# Designing a minibinder against Epac-1

The target is Rap guanine nucleotide exchange factor 1 (epac-1) from Caenorhabditis elegans.

Target sequence: CGYSVMAGKAEKILEYVLETRIDALGDDISELDVFVEDFILTHDAFMPDNTVCNFLKSYYFRTPYRATRDSITDSCTEEVRCKRRVVQFVYVWCSLLRVNFFLNPVTNSFVEELFCHVIDDRKRLGGMEDILTRIGSIR

Starting binder: DPFKLLRKARQYLSEGQHDRALDVLEKALSIDPDDPYVWYFMGWVYRKMGDLEKAAEHFERAVELAPDDELYLRFLARVYEELGRKEEAEKLYERARELE

Co-folded model of the target and the binder:
């Protein structure tokens, strides 16, 4: 149906944002990106907040399909990269919406849930300290 | 309710209805004319419309109301660059870098 096609396109757009636009910001998260701004400020019409949060959670837990063919270090790096992308996106999302992000119970509770996942993952994954600092600063 | 007005403005923007988004944001300013977030958001809408001079005016007001906000400084600096005012933009980027 139309909703299914729209949801698929929205998820591909968000995946593009995570893998290309958020990655291009790197550690300089304070720089602006017009594409990310457009998505964050206008997505309500085609991708509700809970749908965005559900996709982000799914993406956060991705394990690269070919991890067993690469070295253990390479597979851990790719897993952590997915988590970093999500946390960096949420940081930008919060920064652009300010108090309106936290007044929304869907996005507010998602940050708390994500924070708990980062804490848990730090127990088994190296390279999570910058991610933990970033999600903790969102509060 | 300013939260509802901002949500309504975002809905209008996603539908390409820039003038209606601005009307709603003007209502938000009538409730709190000193809210730097509303000024910043109107500046963003004007930039989307291609009205760089009005974008700058609204971002300038946001910076006046919140002079230590790194992101408002960067939004104003980017519009100054687009207007060809590179020296003014560089001053603002330097201020933003000196903040957190």
């Amino acid at each position: 149906c139309g909703y299914s096609v729209m949801a698929g396109k929205a998820e591909k757009i968000l995946e593009y944002v995570l893998e290309t636009r958020i990655d291009a910001l790197g550690d300089d998260i304070s720089e602006l990106d017009v594409f990310v701004e457009d998505f964050i400020l206008t997505h309500d019409a085609f991708m509700p907040d809970n749908t965005v949060c559900n996709f982000l959670k799914s993406y956060y837990f991705r394990t690269p399909y070919r991890a067993t063919r690469d070295s253990i270090t390479d597979s851990c790096t790719e897993e952590v990269r997915c988590k970093r992308r999500v946390v960096q996106f949420v940081y930008v999302w919060c920064s652009l919406l300010r108090v309106n992000f936290f007044l929304n119970p869907v996005t507010n509770s998602f940050v708390e849930e994500l924070f708990c996942h980062v804490i848990d993952d730090r127990k088994r994954l190296g390279g999570m300290e910058d991610i933990l600092t970033r999600i903790g600063s969102i509060r | 309710d300013p939260f509802k007005l901002l949500r309504k403005a975002r809905q209008y923007l996603s539908e390409g209805q820039h003038d209606r988004a601005l009307d709603v944001l003007e209502k938000a300013l009538s409730i709190d004319p000193d809210d730097p977030y509303v000024w910043y958001f109107m500046g963003w809408v004007y930039r989307k419309m291609g009205d760089l001079e009005k974008a700058a005016e609204h971002f300038e007001r946001a910076v006046e109301l919140a002079p230590d906000d790194e992101l408002y400084l960067r939004f104003l600096a980017r519009v100054y660059e687009e207007l060809g005012r590179k020296e003014e933009a560089e001053k603002l980027y330097e201020r933003a870098r000196e903040l957190e």

Every structure and binding effect here is a computed prediction, not a measurement.

## Round 1: L71I and R74K

The binder's Leu71 rests against target Arg98, and its Arg74 against target Ser30. Do L71I and R74K cost us anything in binding?

No, predicted binding holds, and the starting design remains the running best. Ile71 still meets Arg98, while Lys74 hydrogen-bonds to Ser30 and touches target Leu32. Binder Tyr37 loses its hydrogen bond to the target backbone, which may cancel any gain.

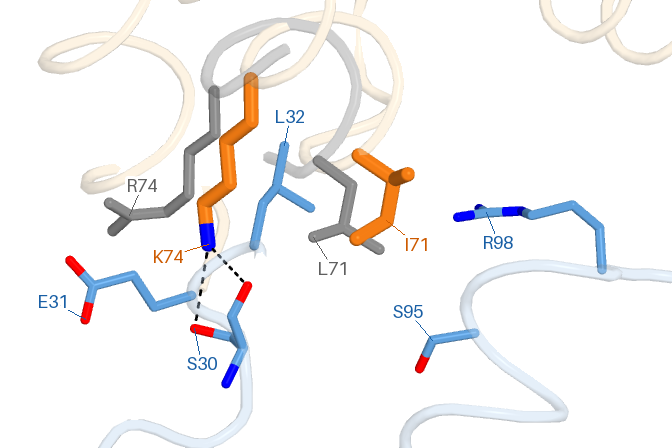
L71I and R74K, with old side chains gray, new ones orange, and target Ser30, Leu32 and Arg98 blue. These views use one predicted model apiece and draw its polar contacts as dashes; a bond that most other predictions lack is treated as absent in the text.

## Round 2: Y37W and R74K

Binder Tyr37 lies against target Leu97 and Arg98 and hydrogen-bonds to the Leu96 backbone, while binder Arg74 touches Ser30. Were the binder to carry Y37W and R74K, how would it fare?

It is predicted to be on par with the running best, so neither mutation is kept. Trp37 adds a bond to the Leu97 backbone and Lys74 bonds to Ser30. Extra hydrogen bonds need not pay, since they often just replace bonds to water.

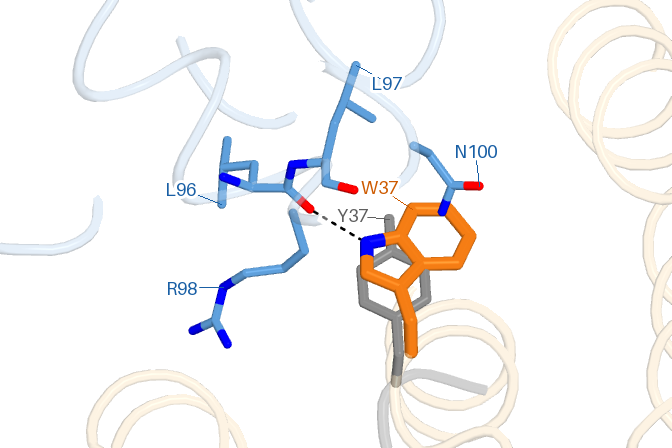
Y37W beside target Leu96, Leu97 and Arg98.

## Round 3: F41W and R74K

Phe41, in the binder's third helix, sits on target Leu41; Arg74, in its fifth, meets target Ser30. Would you expect F41W with R74K to loosen the binder's hold?

Yes, the modelled hold loosens, and the pair is dropped. Trp41 reaches target Leu97 as well as Leu41, and Lys74 bonds to Ser30, but binder Trp44 loses its hydrogen bond to target Glu37, and other bonds shift. R74K appeared in both neutral pairs, so the bulkier ring may be crowding its neighbours.

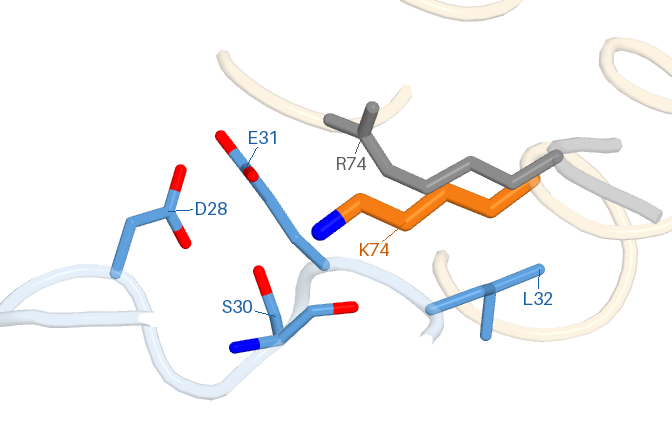
R74K beside target Ser30, Glu31 and Leu32.

## Round 4: L13M

Leu13, in the binder's first helix, only grazes target Thr42. Does L13M cost us any binding?

No, computed binding is about the same, and Leu13 stays. Methionine also just brushes Thr42, suggesting that this position is too peripheral for the swap to matter.

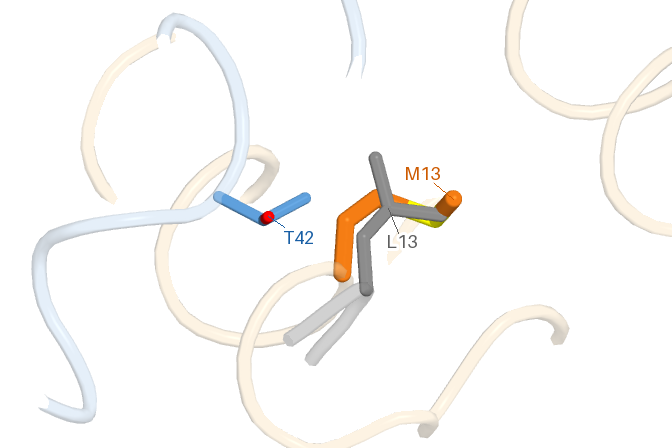
L13M beside target Thr42.

## Round 5: Y37W

Return to binder Tyr37, lying along target Leu96, Leu97 and Arg98. How would the binder fare with Y37W alone?

Slightly better, by prediction, and this becomes the running best. Trp37 keeps the packing and bonds to the backbones of both Leu96 and Leu97. Its broader ring may cover this patch better, though the same mutation showed no gain alongside R74K.

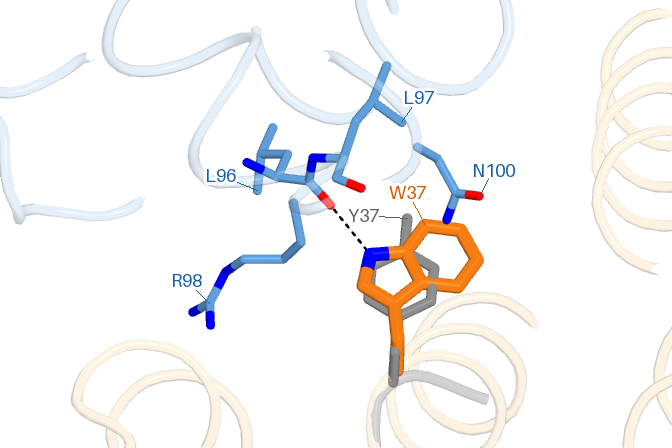
Y37W with target Leu96, Leu97, Arg98 and Asn100.

## Round 6: W37Y, F41L and R74K

Binder Trp37 lies along target Leu96 to Arg98, Phe41 covers target Leu41, and Arg74 now meets target Ser30 and Leu32. Would you expect W37Y, F41L and R74K to loosen the hold?

Yes, predicted binding is far worse, and all three are discarded. The binder has no reliable placement, so there are no contacts to interpret. Since Tyr37 and Lys74 were tolerated together in round 1, losing the aromatic ring at 41 is the main suspect.

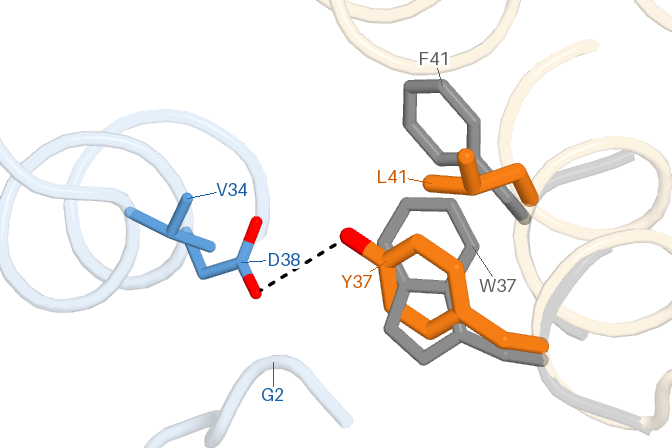
W37Y and F41L, with the old binder laid onto the new pose, near target Gly2, Val34 and Asp38.

## Round 7: W37Y, W44F and R74K

Binder Trp44 hydrogen-bonds to target Glu37 and presses against it, Asp38, Leu41 and Thr42. Does W44F cost us binding when joined by W37Y, beside target Leu97, and R74K, beside target Ser30?

Yes, predicted binding falls, and the running best stands. Phe44 keeps most of the packing but misses Thr42 and has no ring NH to offer Glu37, which binder Tyr40 and Arg47 now engage. The smaller ring may contribute, but so may giving up Trp37.

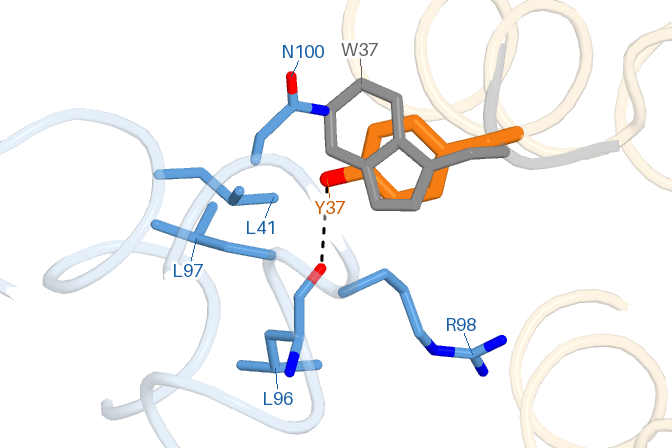
W37Y near target Leu41, Leu96, Leu97 and Arg98.

## Round 8: W37F and R74K

Binder Trp37 bonds to the target backbone at Leu96 and Leu97, and binder Arg74 bonds to target Ser30. Were the binder to carry W37F and R74K, how would it compare?

It is predicted to bind better, and both mutations enter the running best. Phe37 lies against target Leu97 and Arg98 without any hydrogen bond, while Lys74 bonds to both the backbone and side chain of Ser30. Round 2 had Lys74 with Trp37 and gained nothing, which points to phenylalanine. Perhaps this patch prefers a plain ring with no polar group to strip of water.

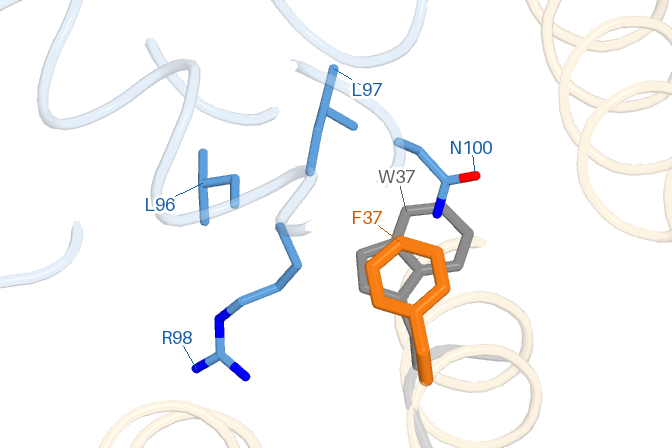
W37F beside target Leu96, Leu97 and Arg98.

## Round 9: Y40W

Tyr40, in the binder's third helix, hydrogen-bonds to the backbone of target Leu96. Would you expect Y40W to loosen the hold?

No, the modelled hold tightens slightly, and Trp40 joins the running best. It gives up that bond to nestle against target Leu41 and Leu96, and binder Trp44 regains the bond to target Glu37 that it lost in round 8. Covering two greasy leucines plausibly outweighs the missing polar contact.

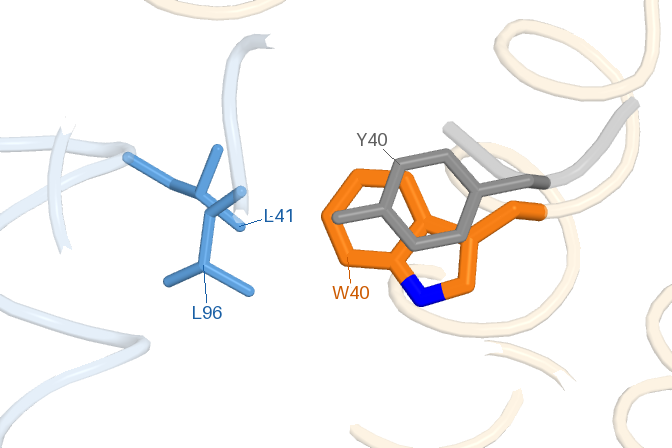
Y40W with target Leu41 and Leu96.

## Round 10: F37Y, W40Y and F41Y

Binder Phe37 rests on target Leu97 and Arg98, Trp40 on target Leu41 and Leu96, and Phe41 on that same Leu41. Do F37Y, W40Y and F41Y cost us anything?

Yes, the predicted loss is large, and none is kept. Tyr37 and Tyr40 bond to the target backbone, but the leucine packing at 40 disappears. Tyr41 still touches Leu41, where its hydroxyl may be costly to bury, though that effect is not isolated from the two reversions.

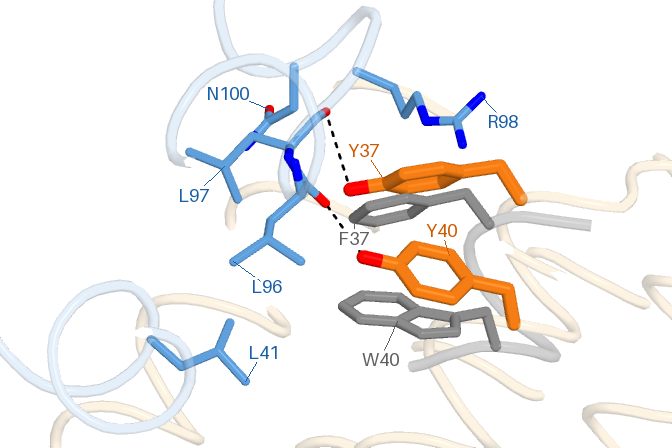
F37Y and W40Y near target Leu41, Leu96, Leu97 and Arg98.

## Round 11: F37Y, W40Y and R47K

Binder Arg47 scarcely reaches target Val34, while Phe37 and Trp40 cover the target's leucines. How would a binder with F37Y, W40Y and R47K fare?

Far worse, by prediction, so the running best is unchanged. Tyr37 bonds to the backbone of target Leu96, Tyr40 only skims the leucines, and Lys47 finds no lasting partner. Lost packing probably contributes, but the contacts do not explain the size of the drop.

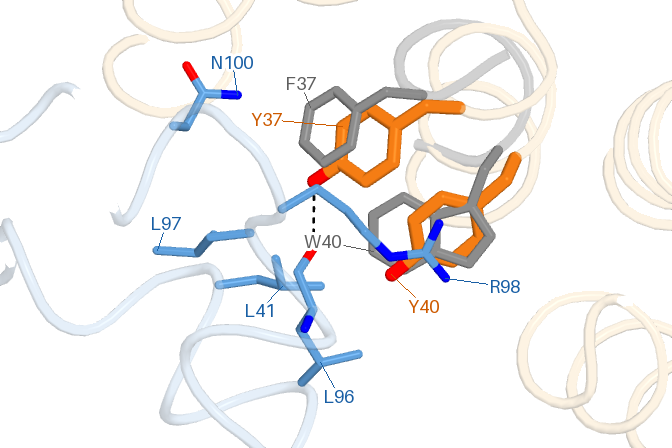
F37Y and W40Y beside target Leu41, Leu96 and Leu97.

## Round 12: F37Y, W40Y and E70S

Binder Glu70 just brushes target Ser30, and Phe37 and Trp40 sit on the target's leucine patch. Would you expect F37Y, W40Y and E70S to loosen the hold?

Yes, the computed hold loosens, and the set is dropped. Ser70 makes no stable contact, and both tyrosines bond to the target backbone. Those bonds again seem a poor substitute for nonpolar packing.

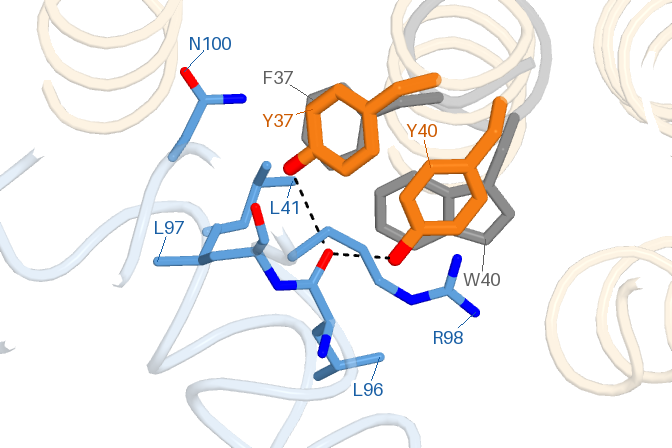
F37Y and W40Y with target Leu96, Leu97 and Arg98.

## Round 13: R7Y, F37Y and W40Y

Binder Arg7 forms salt bridges with target Asp44 and Asp49, while Phe37 and Trp40 lean on the target's leucines. Do R7Y, F37Y and W40Y cost us binding?

Yes, predicted binding weakens, so none is carried forward. Uncharged Tyr7 loses both bridges and only grazes target Asn100, and Tyr40 again trades packing for a backbone bond. The accompanying reversions leave the value of those bridges uncertain.

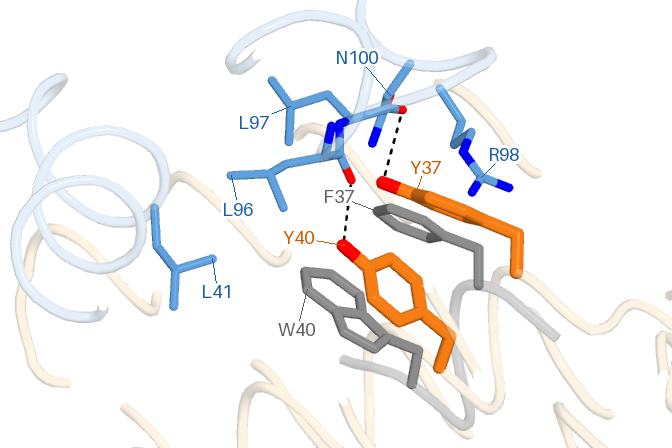
F37Y and W40Y near target Leu41, Leu96, Leu97 and Asn100.

## Round 14: F37Y, W40Y and K48R

Binder Lys48 pairs with target Asp38, farther along the helix that sets Phe37 and Trp40 on the target's leucines. Were the binder to carry F37Y, W40Y and K48R, how would it fare?

It is predicted to fare worse, and the running best stays. Arg48 preserves the salt bridge and both tyrosines bond to the target backbone, so the reversions at 37 and 40 are the likelier cause.

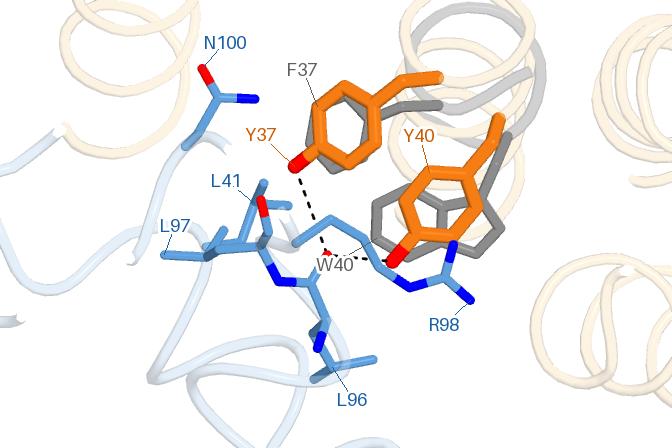
F37Y and W40Y alongside target Leu41, Leu96, Leu97 and Arg98.

## What this target wants from a binder

The best design carries Y37F, Y40W and R74K, and is predicted to bind far better than the start, with a confidently modelled interface.

Final binder: DPFKLLRKARQYLSEGQHDRALDVLEKALSIDPDDPFVWWFMGWVYRKMGDLEKAAEHFERAVELAPDDELYLKFLARVYEELGRKEEAEKLYERARELE

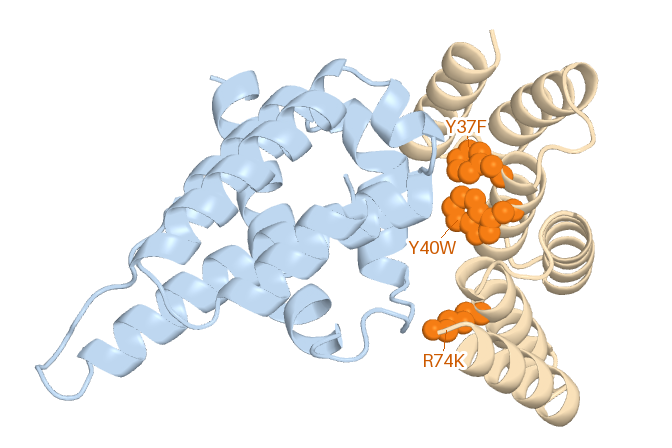
The final complex, with the target pale blue, the binder pale orange and side chains that differ from the start as orange spheres.

The predictions favor an aromatic, largely nonpolar face on the binder's third helix: Phe37 on target Leu97 and Arg98, Trp40 across target Leu41 and Leu96, Phe41 on Leu41, and Trp44 both packing there and bonding to target Glu37.

Around this core, the modelled charges are complementary. Binder Arg7 pairs with target Asp44 and Asp49, Lys48 with target Asp38, Arg78 with target Glu37, and Asp69 with target Arg98. Binder Arg10 bonds to the target backbone and Lys74 to target Ser30, while Phe75 adds packing on target Leu32 and Leu96. None of these is tested alone.

The predictions disfavor returning binder positions 37 and 40 to tyrosine, despite the backbone bonds this offers. Every variant replacing Phe41 or Trp44 also fares worse, though always alongside other mutations. Above all, they favor keeping the target's leucines covered and avoiding trades of that packing for hydrogen bonds.